Antibody mutations at an acidic surface of HypA/HybF

An aspartate near the C-terminus of the target, the hydrogenase nickel incorporation protein HypA/HybF from Bacillota, lies where both chains of an antibody Fv reach it. Around it are acidic strands, a neighboring helix and the target's tail. The structures and outcomes described here are a structural model's predictions, plausible but untested.

Target sequence: MHDTHLIEKIYQSIVTLCKQNSIVKINEINIEVDEGSHIDGPHLLSHLKDRDSEMFGDWTVINVERKPYAKLTAVIKSIDGDGCE

Starting antibody: VH: EVQLLESGGGLVQPGGSLRLSCAASGFTFSGHSMSWVRQAPGKGLEWVSSIDFNDGSTYYADSVKGRFTISRDNSKNTLYLQMNSLRAEDTAVYYCARVIRSIPANYITIDVWGQGTTVTVSS VL: QAVLTQPASLSASPGASASLTCTLRSGISVGDYYIYWYQQKPGSPPQYLLRYLTDFVKQQGSGVPSRFSGSKDASANAGILLISGLQSEDEADYYCMISQDFRAVFGGGTKLTVL

Backbone model:
């Protein structure tokens, strides 16, 4: 299963939330995805680091839980981050 | 190493005022939200106040609202708690706390605690 | 009507496990909250141990041994701190906490004695 479309939706949602809250460096993300998704924490982190290596890094933890959502659905439950490098 | 050092505690009469300070080091102070938590002698922990780094919004426990003011000076890496109209029940060790804010629900994780400063309010 | 209720004391033997409970009052559900746990030894400030929402959404504090873990008992409306392989240094006061909207509420604390 190719999850590239869902990963892009997740990235855009994270960026929107972080801009609204002055977060520039992310320490932890807790996310729920549909049961048909193959997304896991390491896989998602790799893609996010490719998009923004300052906001995301080896310090970032991504927790993924599967829920009976419609296909291509993700919900960002929480983001822990800070406003400085 | 992250360090938080409180000062300004002391003995004060009921109705008096004190200002607590918390010197922060080892992290970028301006990018973190902060809290005060207190502990009365022989008692448990009580959250007192928080300040958000994003917009400077302040939050208070009902027991101190209107009497205490949290503030910060990012140029000095210092958190403050102005305590007015002090009461005997405000007697406690006051801890400075660094918090991790979780969005969007804005729950706080207290990940670093200071050593505390003692406030005694006695008549 | 305390928001969070913890037993005042608990005793357990070295090497055994201890389950510390943090019960939410009626009207709020443990399923809706991260349950935070803090350890405090005499004369010292508290230390963050962990937070738990689900088995998939949880965080261990920096340097906190894996023998400390969180869970929930939905039927009791309670968060649980499990300490396995009890050691003498685990003797301390333990506080639970919940948080929302920049605010926090602590439980009354449990004194754990390791006999």
């Amino acid at each position: 299963m190719h999850d590239t479309h869902l990963i892009e939706k997740i990235y855009q949602s994270i960026v929107t939330l972080c801009k609204q809250n002055s977060i520039v460096k992310i320490n932890e993300i807790n996310i729920e995805v549909d049961e048909g998704s193959h997304i896991d924490g390491p896989h998602l982190l790799s893609h996010l680091k490719d998009r923004d290596s300052e906001m995301f890094g080896d310090w970032t933890v991504i927790n993924v839980e599967r829920k009976p959502y419609a296909k291509l659905t993700a919900v960002i439950k929480s983001i822990d981050g800070d406003g400085c490098e | 190493e992250v360090q938080l050092l409180e000062s300004g505690g002391g003995l004060v009469q009921p109705g008096g005022s004190l200002r607590l300070s918390c010197a922060a080091s080892g992290f970028t102070f301006s990018g973190h939200s902060m809290s005060w938590v207190r502990q009365a002698p022989g008692k448990g922990l009580e959250w007192v106040s928080s300040i958000d780094f994003n917009d400077g919004s302040t939050y208070y426990a009902d027991s101190v609202k209107g009497r205490f003011t949290i503030s910060r000076d990012n140029s000095k890496n210092t958190l403050y708690l102005q305590m007015n109209s002090l009461r005997a029940e405000d007697t406690a060790v006051y801890y400075c706390a660094r918090v991790i804010r979780s969005i969007p629900a804005n729950y706080i994780t207290i990940d670093v605690w200071g050593q505390g400063t003692t406030v005694t309010v006695s008549s | 009507q305390a928001v969070l209720t913890q037993p005042a004391s608990l005793s357990a033997s070295p090497g055994a496990s201890a389950s510390l409970t943090c019960t939410l009052r009626s009207g709020i559900s443990v399923g809706d909250y991260y349950i935070y746990w803090y350890q405090q030894k005499p004369g010292s400030p508290p230390q963050y141990l962990l937070r738990y929402l689900t088995d998939f959404v949880k965080q261990q504090g920096s340097g906190v041994p894996s023998r400390f873990s969180g869970s929930k008992d939905a039927s009791a409306n309670a968060g649980i701190l499990l300490i396995s392989g009890l050691q003498s240094e685990d003797e301390a006061d333990y506080y639970c906490m919940i948080s929302q909207d920049f605010r926090a509420v602590f439980g009354g604390g449990t004194k754990l004695t390791v006999l």

Numbering is sequential along each chain and follows no antibody scheme. The central aspartate is target Asp80, met by heavy-chain Ile100 and Ser102 and light-chain Arg51. Each mutant is compared with the parent sequence, meaning the best design so far, and only improvements are carried forward.

Heavy-chain Ile100 to Val, in CDR-H3, leaves the prediction about level. Valine rests against target Asp80 as isoleucine does, so the extra carbon seems dispensable.

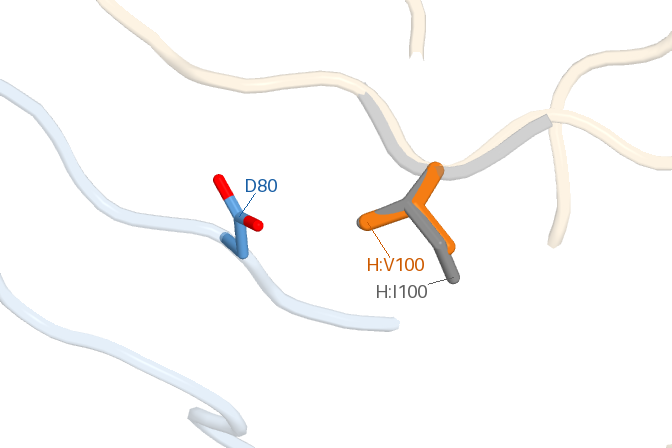
Heavy-chain Ile100 to Val beside target Asp80, with the old side chain gray, the new one orange and the target blue. These views use one predicted model apiece and draw its polar contacts as dashes; the text goes by what most predictions agree on, which may be fewer bonds.

Heavy-chain Gly31 to Asn with light-chain Tyr34 to Gly comes out behind in the prediction. In CDR-H1, asparagine still hydrogen bonds to target Gly83, but the backbone-to-backbone link is gone. In CDR-L1, removing the tyrosine ring gives up hydrogen bonds to target Asn30 and Ser78. Either mutation could be responsible.

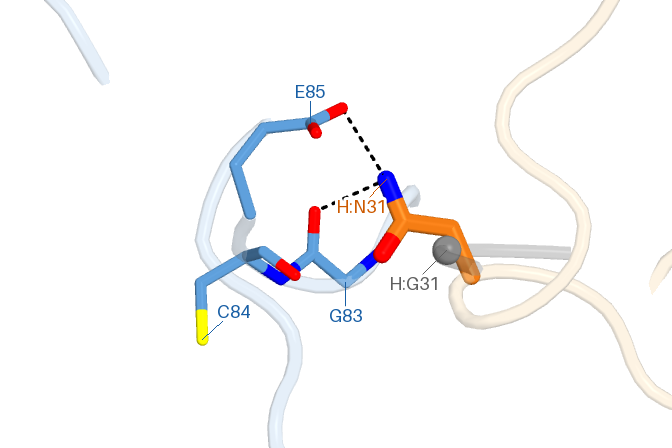
Heavy-chain Gly31 to Asn beside target Gly83, Cys84 and Glu85.

For heavy-chain Ile103 to Thr with light-chain Tyr34 to His, the predicted effect is negative. The CDR-H3 isoleucine fits a largely hydrophobic patch of target Leu17, Asn21, Ile23 and Ile79. The smaller, polar threonine hydrogen bonds to Asn21 but loses Leu17 and Ile23, while histidine keeps neither of the tyrosine's bonds. The two costs cannot be separated.

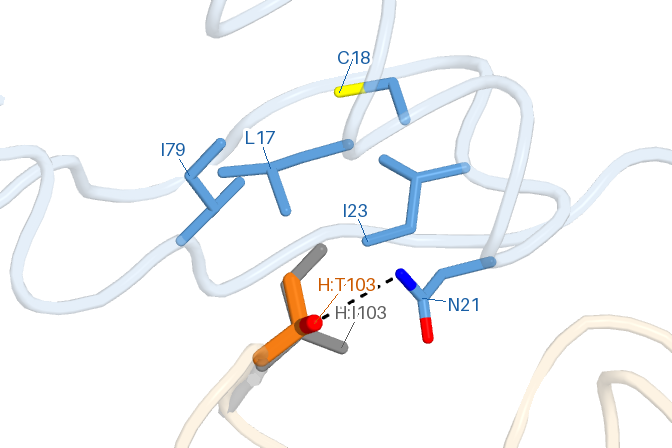
Heavy-chain Ile103 to Thr among target Leu17, Asn21, Ile23 and Ile79.

The mutant combining heavy-chain Thr28 to Phe and Arg101 to Asn is expected to be a far weaker binder. In the parent sequence, the threonine touches target Cys84 and the arginine hydrogen bonds to the backbone of target Asn21. The model cannot place the mutant reliably, so its contacts offer no explanation.

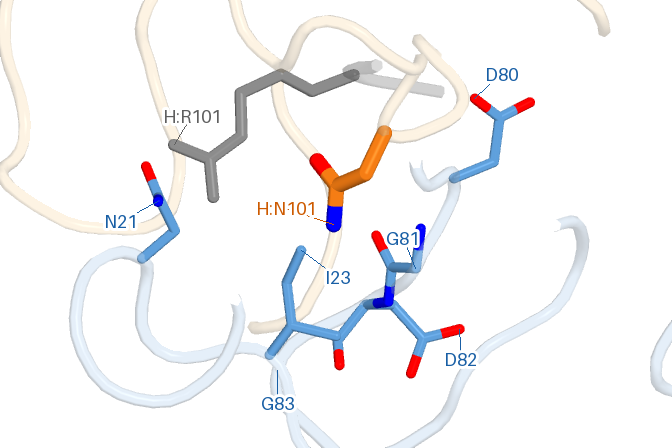
Heavy-chain Arg101 to Asn, overlaid on the parent sequence's pose, near target Asn21, Asp80 and Gly81.

Heavy-chain Ser30 to Thr with heavy-chain Phe53 to Pro is inferior by the score. Threonine gains contact with target Cys84 and Glu85, but proline gives up the ring's packing against target Ser22, Asp82 and Gly83. Proline may also distort CDR-H2, though this pair does not isolate it.

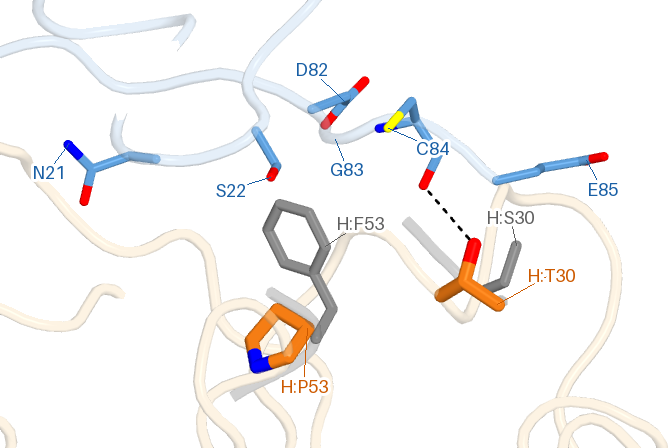
Heavy-chain Phe53 to Pro and Ser30 to Thr near target Ser22 and Asp82 through Glu85.

Heavy-chain Ile100 to Val with light-chain Val57 to Ser comes out ahead in the prediction, and both enter the parent sequence. The new valine stays against target Asp80. In CDR-L2, a side chain pressed against target Asn30 becomes one that only grazes Asn30 and Glu65. Since the heavy-chain mutation alone is neutral, the serine probably supplies the gain, by itself or in combination. No new bond accounts for it, but a small hydroxyl side chain may suit these polar surroundings.

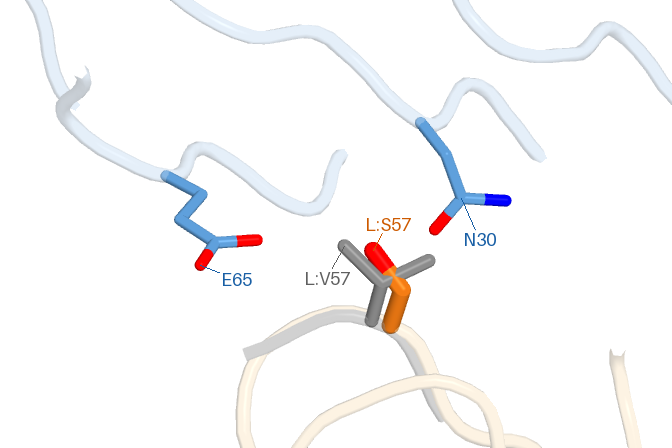
Light-chain Val57 to Ser beside target Asn30 and Glu65.

Light-chain Thr54 to Ile has a negative predicted effect. This CDR-L2 threonine hydrogen bonds to target Glu65, whereas isoleucine has no hydroxyl and merely brushes it. Light-chain Gln59 also loses its bond to target Glu28, which may add to the cost.

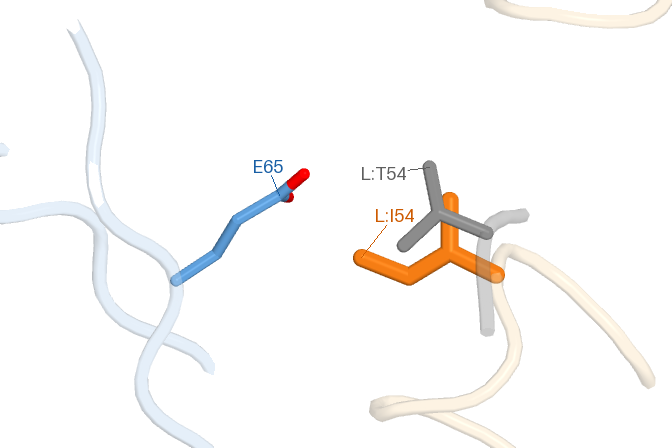
Light-chain Thr54 to Ile beside target Glu65.

A weaker binder is expected from heavy-chain Gly31 to Ala with light-chain Arg51 to Tyr. Alanine preserves the backbone bond to target Gly83. Tyrosine replaces the framework arginine's salt bridges to target Glu28 and Asp80 with hydrogen bonds to Glu28 and Asn30. The lost charge is a plausible cause, but alanine's share is unknown.

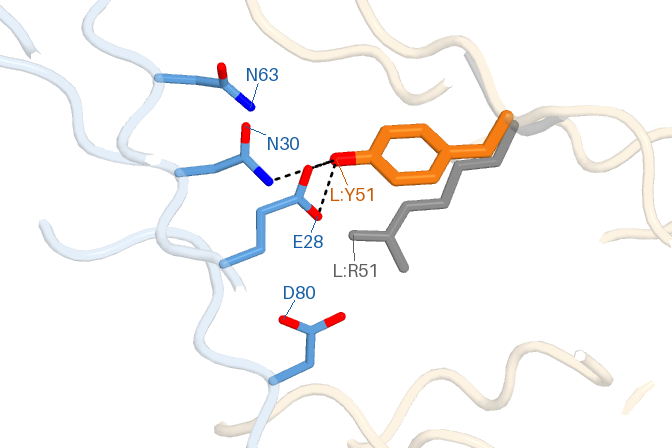
Light-chain Arg51 to Tyr near target Glu28, Asn30 and Asp80.

Heavy-chain Phe53 to His makes little difference to the prediction. Packing against target Ser22 and Gly83 gives way to a hydrogen bond with the Ser22 backbone, apparently an even trade.

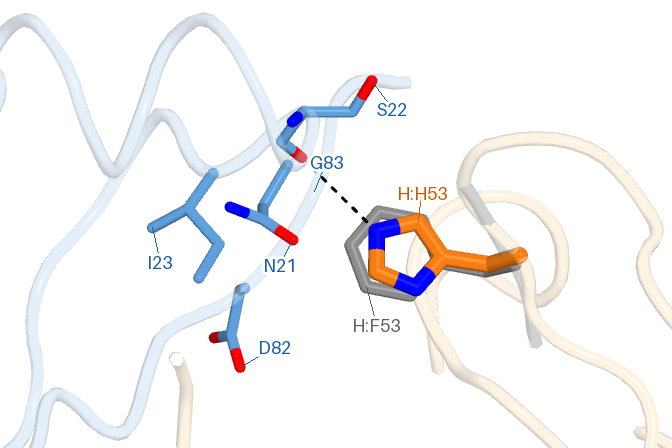
Heavy-chain Phe53 to His near target Ser22, Asp82 and Gly83.

Heavy-chain His32 to Lys is superior by the score and joins the parent sequence. The CDR-H1 histidine scarcely reaches target Asp82, while lysine lies against it and forms a salt bridge. Greater reach and a dependable positive charge likely explain the gain.

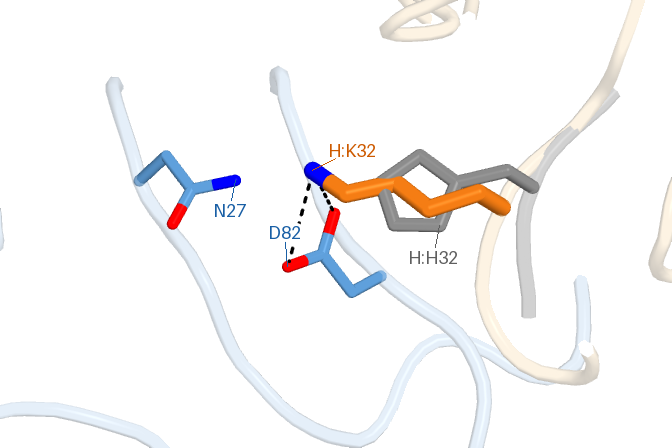
Heavy-chain His32 to Lys beside target Asn27 and Asp82.

With light-chain Tyr34 to Glu, the mutant falls behind in the prediction. The hydrogen bond to target Asn30 disappears, and glutamate finds no lasting partner. Nearby target acids may repel it, but glycine and histidine also lose contact here, so the common problem is probably the missing tyrosine.

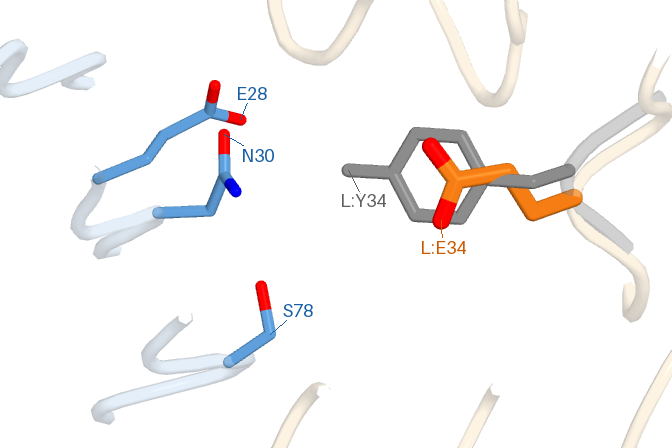
Light-chain Tyr34 to Glu near target Glu28, Asn30 and Ser78.

Heavy-chain Phe53 to Gln roughly ties with the parent sequence. The ring's packing on target Ser22, Asp82 and Gly83 fades to glancing contacts, while heavy-chain Arg101 gains a backbone bond to target Gly81. Phenylalanine stays, although an aromatic ring seems optional here.

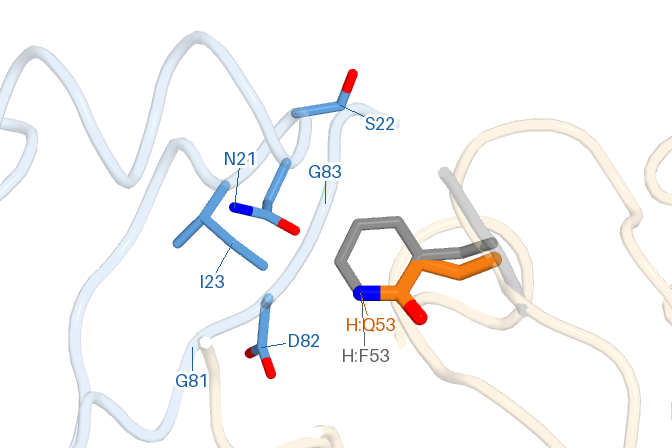
Heavy-chain Phe53 to Gln near target Ser22, Ile23 and Gly81 through Gly83.

The predicted effect of light-chain Arg51 to Asn is strongly negative. Short, neutral asparagine loses the salt bridges to target Glu28 and Asp80 and makes no stable contact in return. As in the tyrosine mutant, light-chain Gln59 also lets go of target Glu28. This single mutation suggests that the arginine anchors the light chain on the acidic pair.

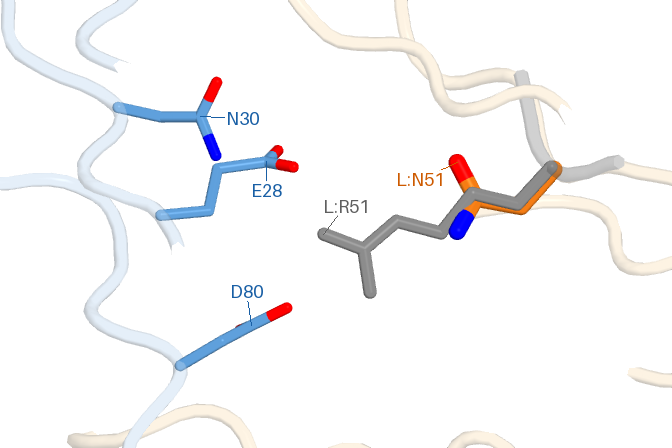
Light-chain Arg51 to Asn near target Glu28, Asn30 and Asp80.

Heavy-chain Ser102 to Tyr comes out far behind in the prediction. Serine hydrogen bonds to target Asp80, whereas tyrosine bonds to target Glu28 and spreads across Ser78, Ile79 and Asp80. Despite that broader contact, light-chain Arg51 loses its salt bridge to target Asp80, suggesting that the ring crowds a network better served by a small residue.

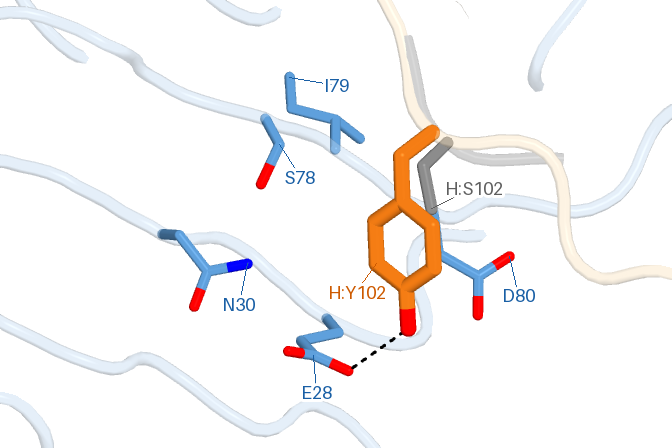
Heavy-chain Ser102 to Tyr among target Glu28, Ser78, Ile79 and Asp80.

Heavy-chain Val99 to Ala is expected to give a stronger binder and is carried forward. Neither side chain makes lasting contact with the target, but heavy-chain Arg101 gains a backbone bond to target Gly81. A smaller residue may let CDR-H3 settle against the strand. The same bond appears without benefit in the heavy-chain Gln53 mutant, so it is an incomplete explanation.

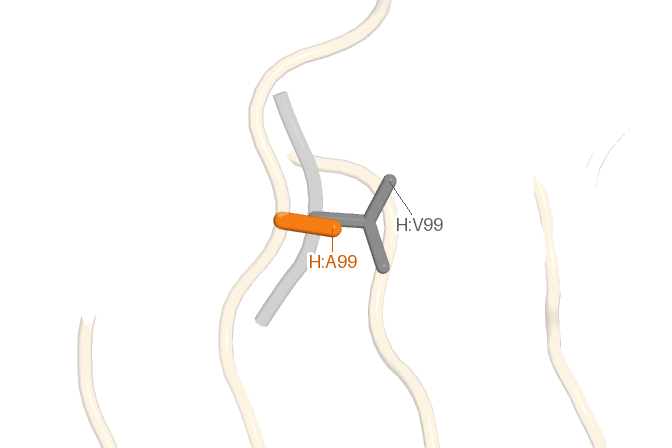
Heavy-chain Val99 to Ala, with no target residue near enough to show.

Light-chain Phe56 to Ser leaves the prediction essentially unchanged and is not kept. Both residues lie against target Glu65, so this CDR-L2 contact appears not to need a large ring.

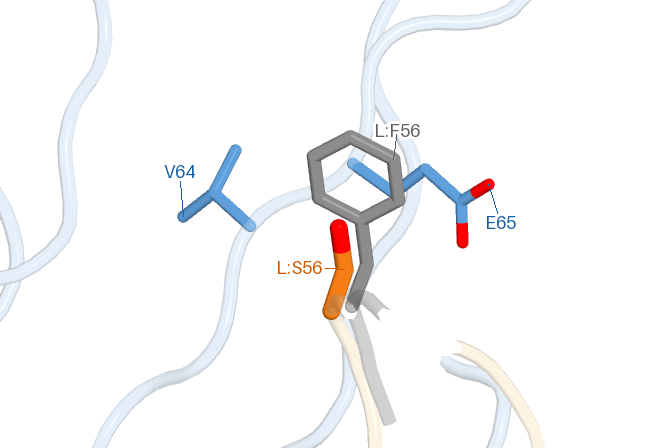
Light-chain Phe56 to Ser beside target Val64 and Glu65.

The best design carries heavy-chain His32 to Lys, Val99 to Ala and Ile100 to Val, plus light-chain Val57 to Ser. It comes out far ahead of the starting antibody in the prediction, with a confidently modelled interface.

Final antibody: VH: EVQLLESGGGLVQPGGSLRLSCAASGFTFSGKSMSWVRQAPGKGLEWVSSIDFNDGSTYYADSVKGRFTISRDNSKNTLYLQMNSLRAEDTAVYYCARAVRSIPANYITIDVWGQGTTVTVSS VL: QAVLTQPASLSASPGASASLTCTLRSGISVGDYYIYWYQQKPGSPPQYLLRYLTDFSKQQGSGVPSRFSGSKDASANAGILLISGLQSEDEADYYCMISQDFRAVFGGGTKLTVL

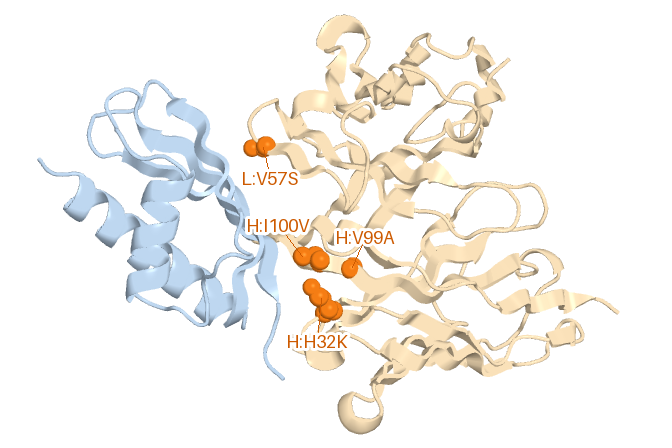
The final complex, with the target pale blue, the antibody pale orange and the mutated side chains as orange spheres.

The predictions favor long, positive side chains facing the target's acids: light-chain Arg51 for target Glu28 and Asp80, and heavy-chain Lys32 for target Asp82. They also favor hydroxyl groups at light-chain Tyr34, light-chain Thr54 and heavy-chain Ser102, directed at target Asn30, Glu65 and Asp80 respectively. Heavy-chain Ile103 covers the hydrophobic patch, although its importance is not tested alone, and the backbones of heavy-chain Ile103, Arg101 and Gly31 pair with target Ile79, Gly81 and Gly83. Small residues are preferred at heavy-chain 99 and probably light-chain 57, while heavy-chain 53 and 100 and light-chain 56 tolerate some variation. The predictions argue against removing the light-chain arginine's charge, adding bulk at heavy-chain 102, or replacing the hydrogen-bonding hydroxyls with acidic or purely hydrophobic side chains.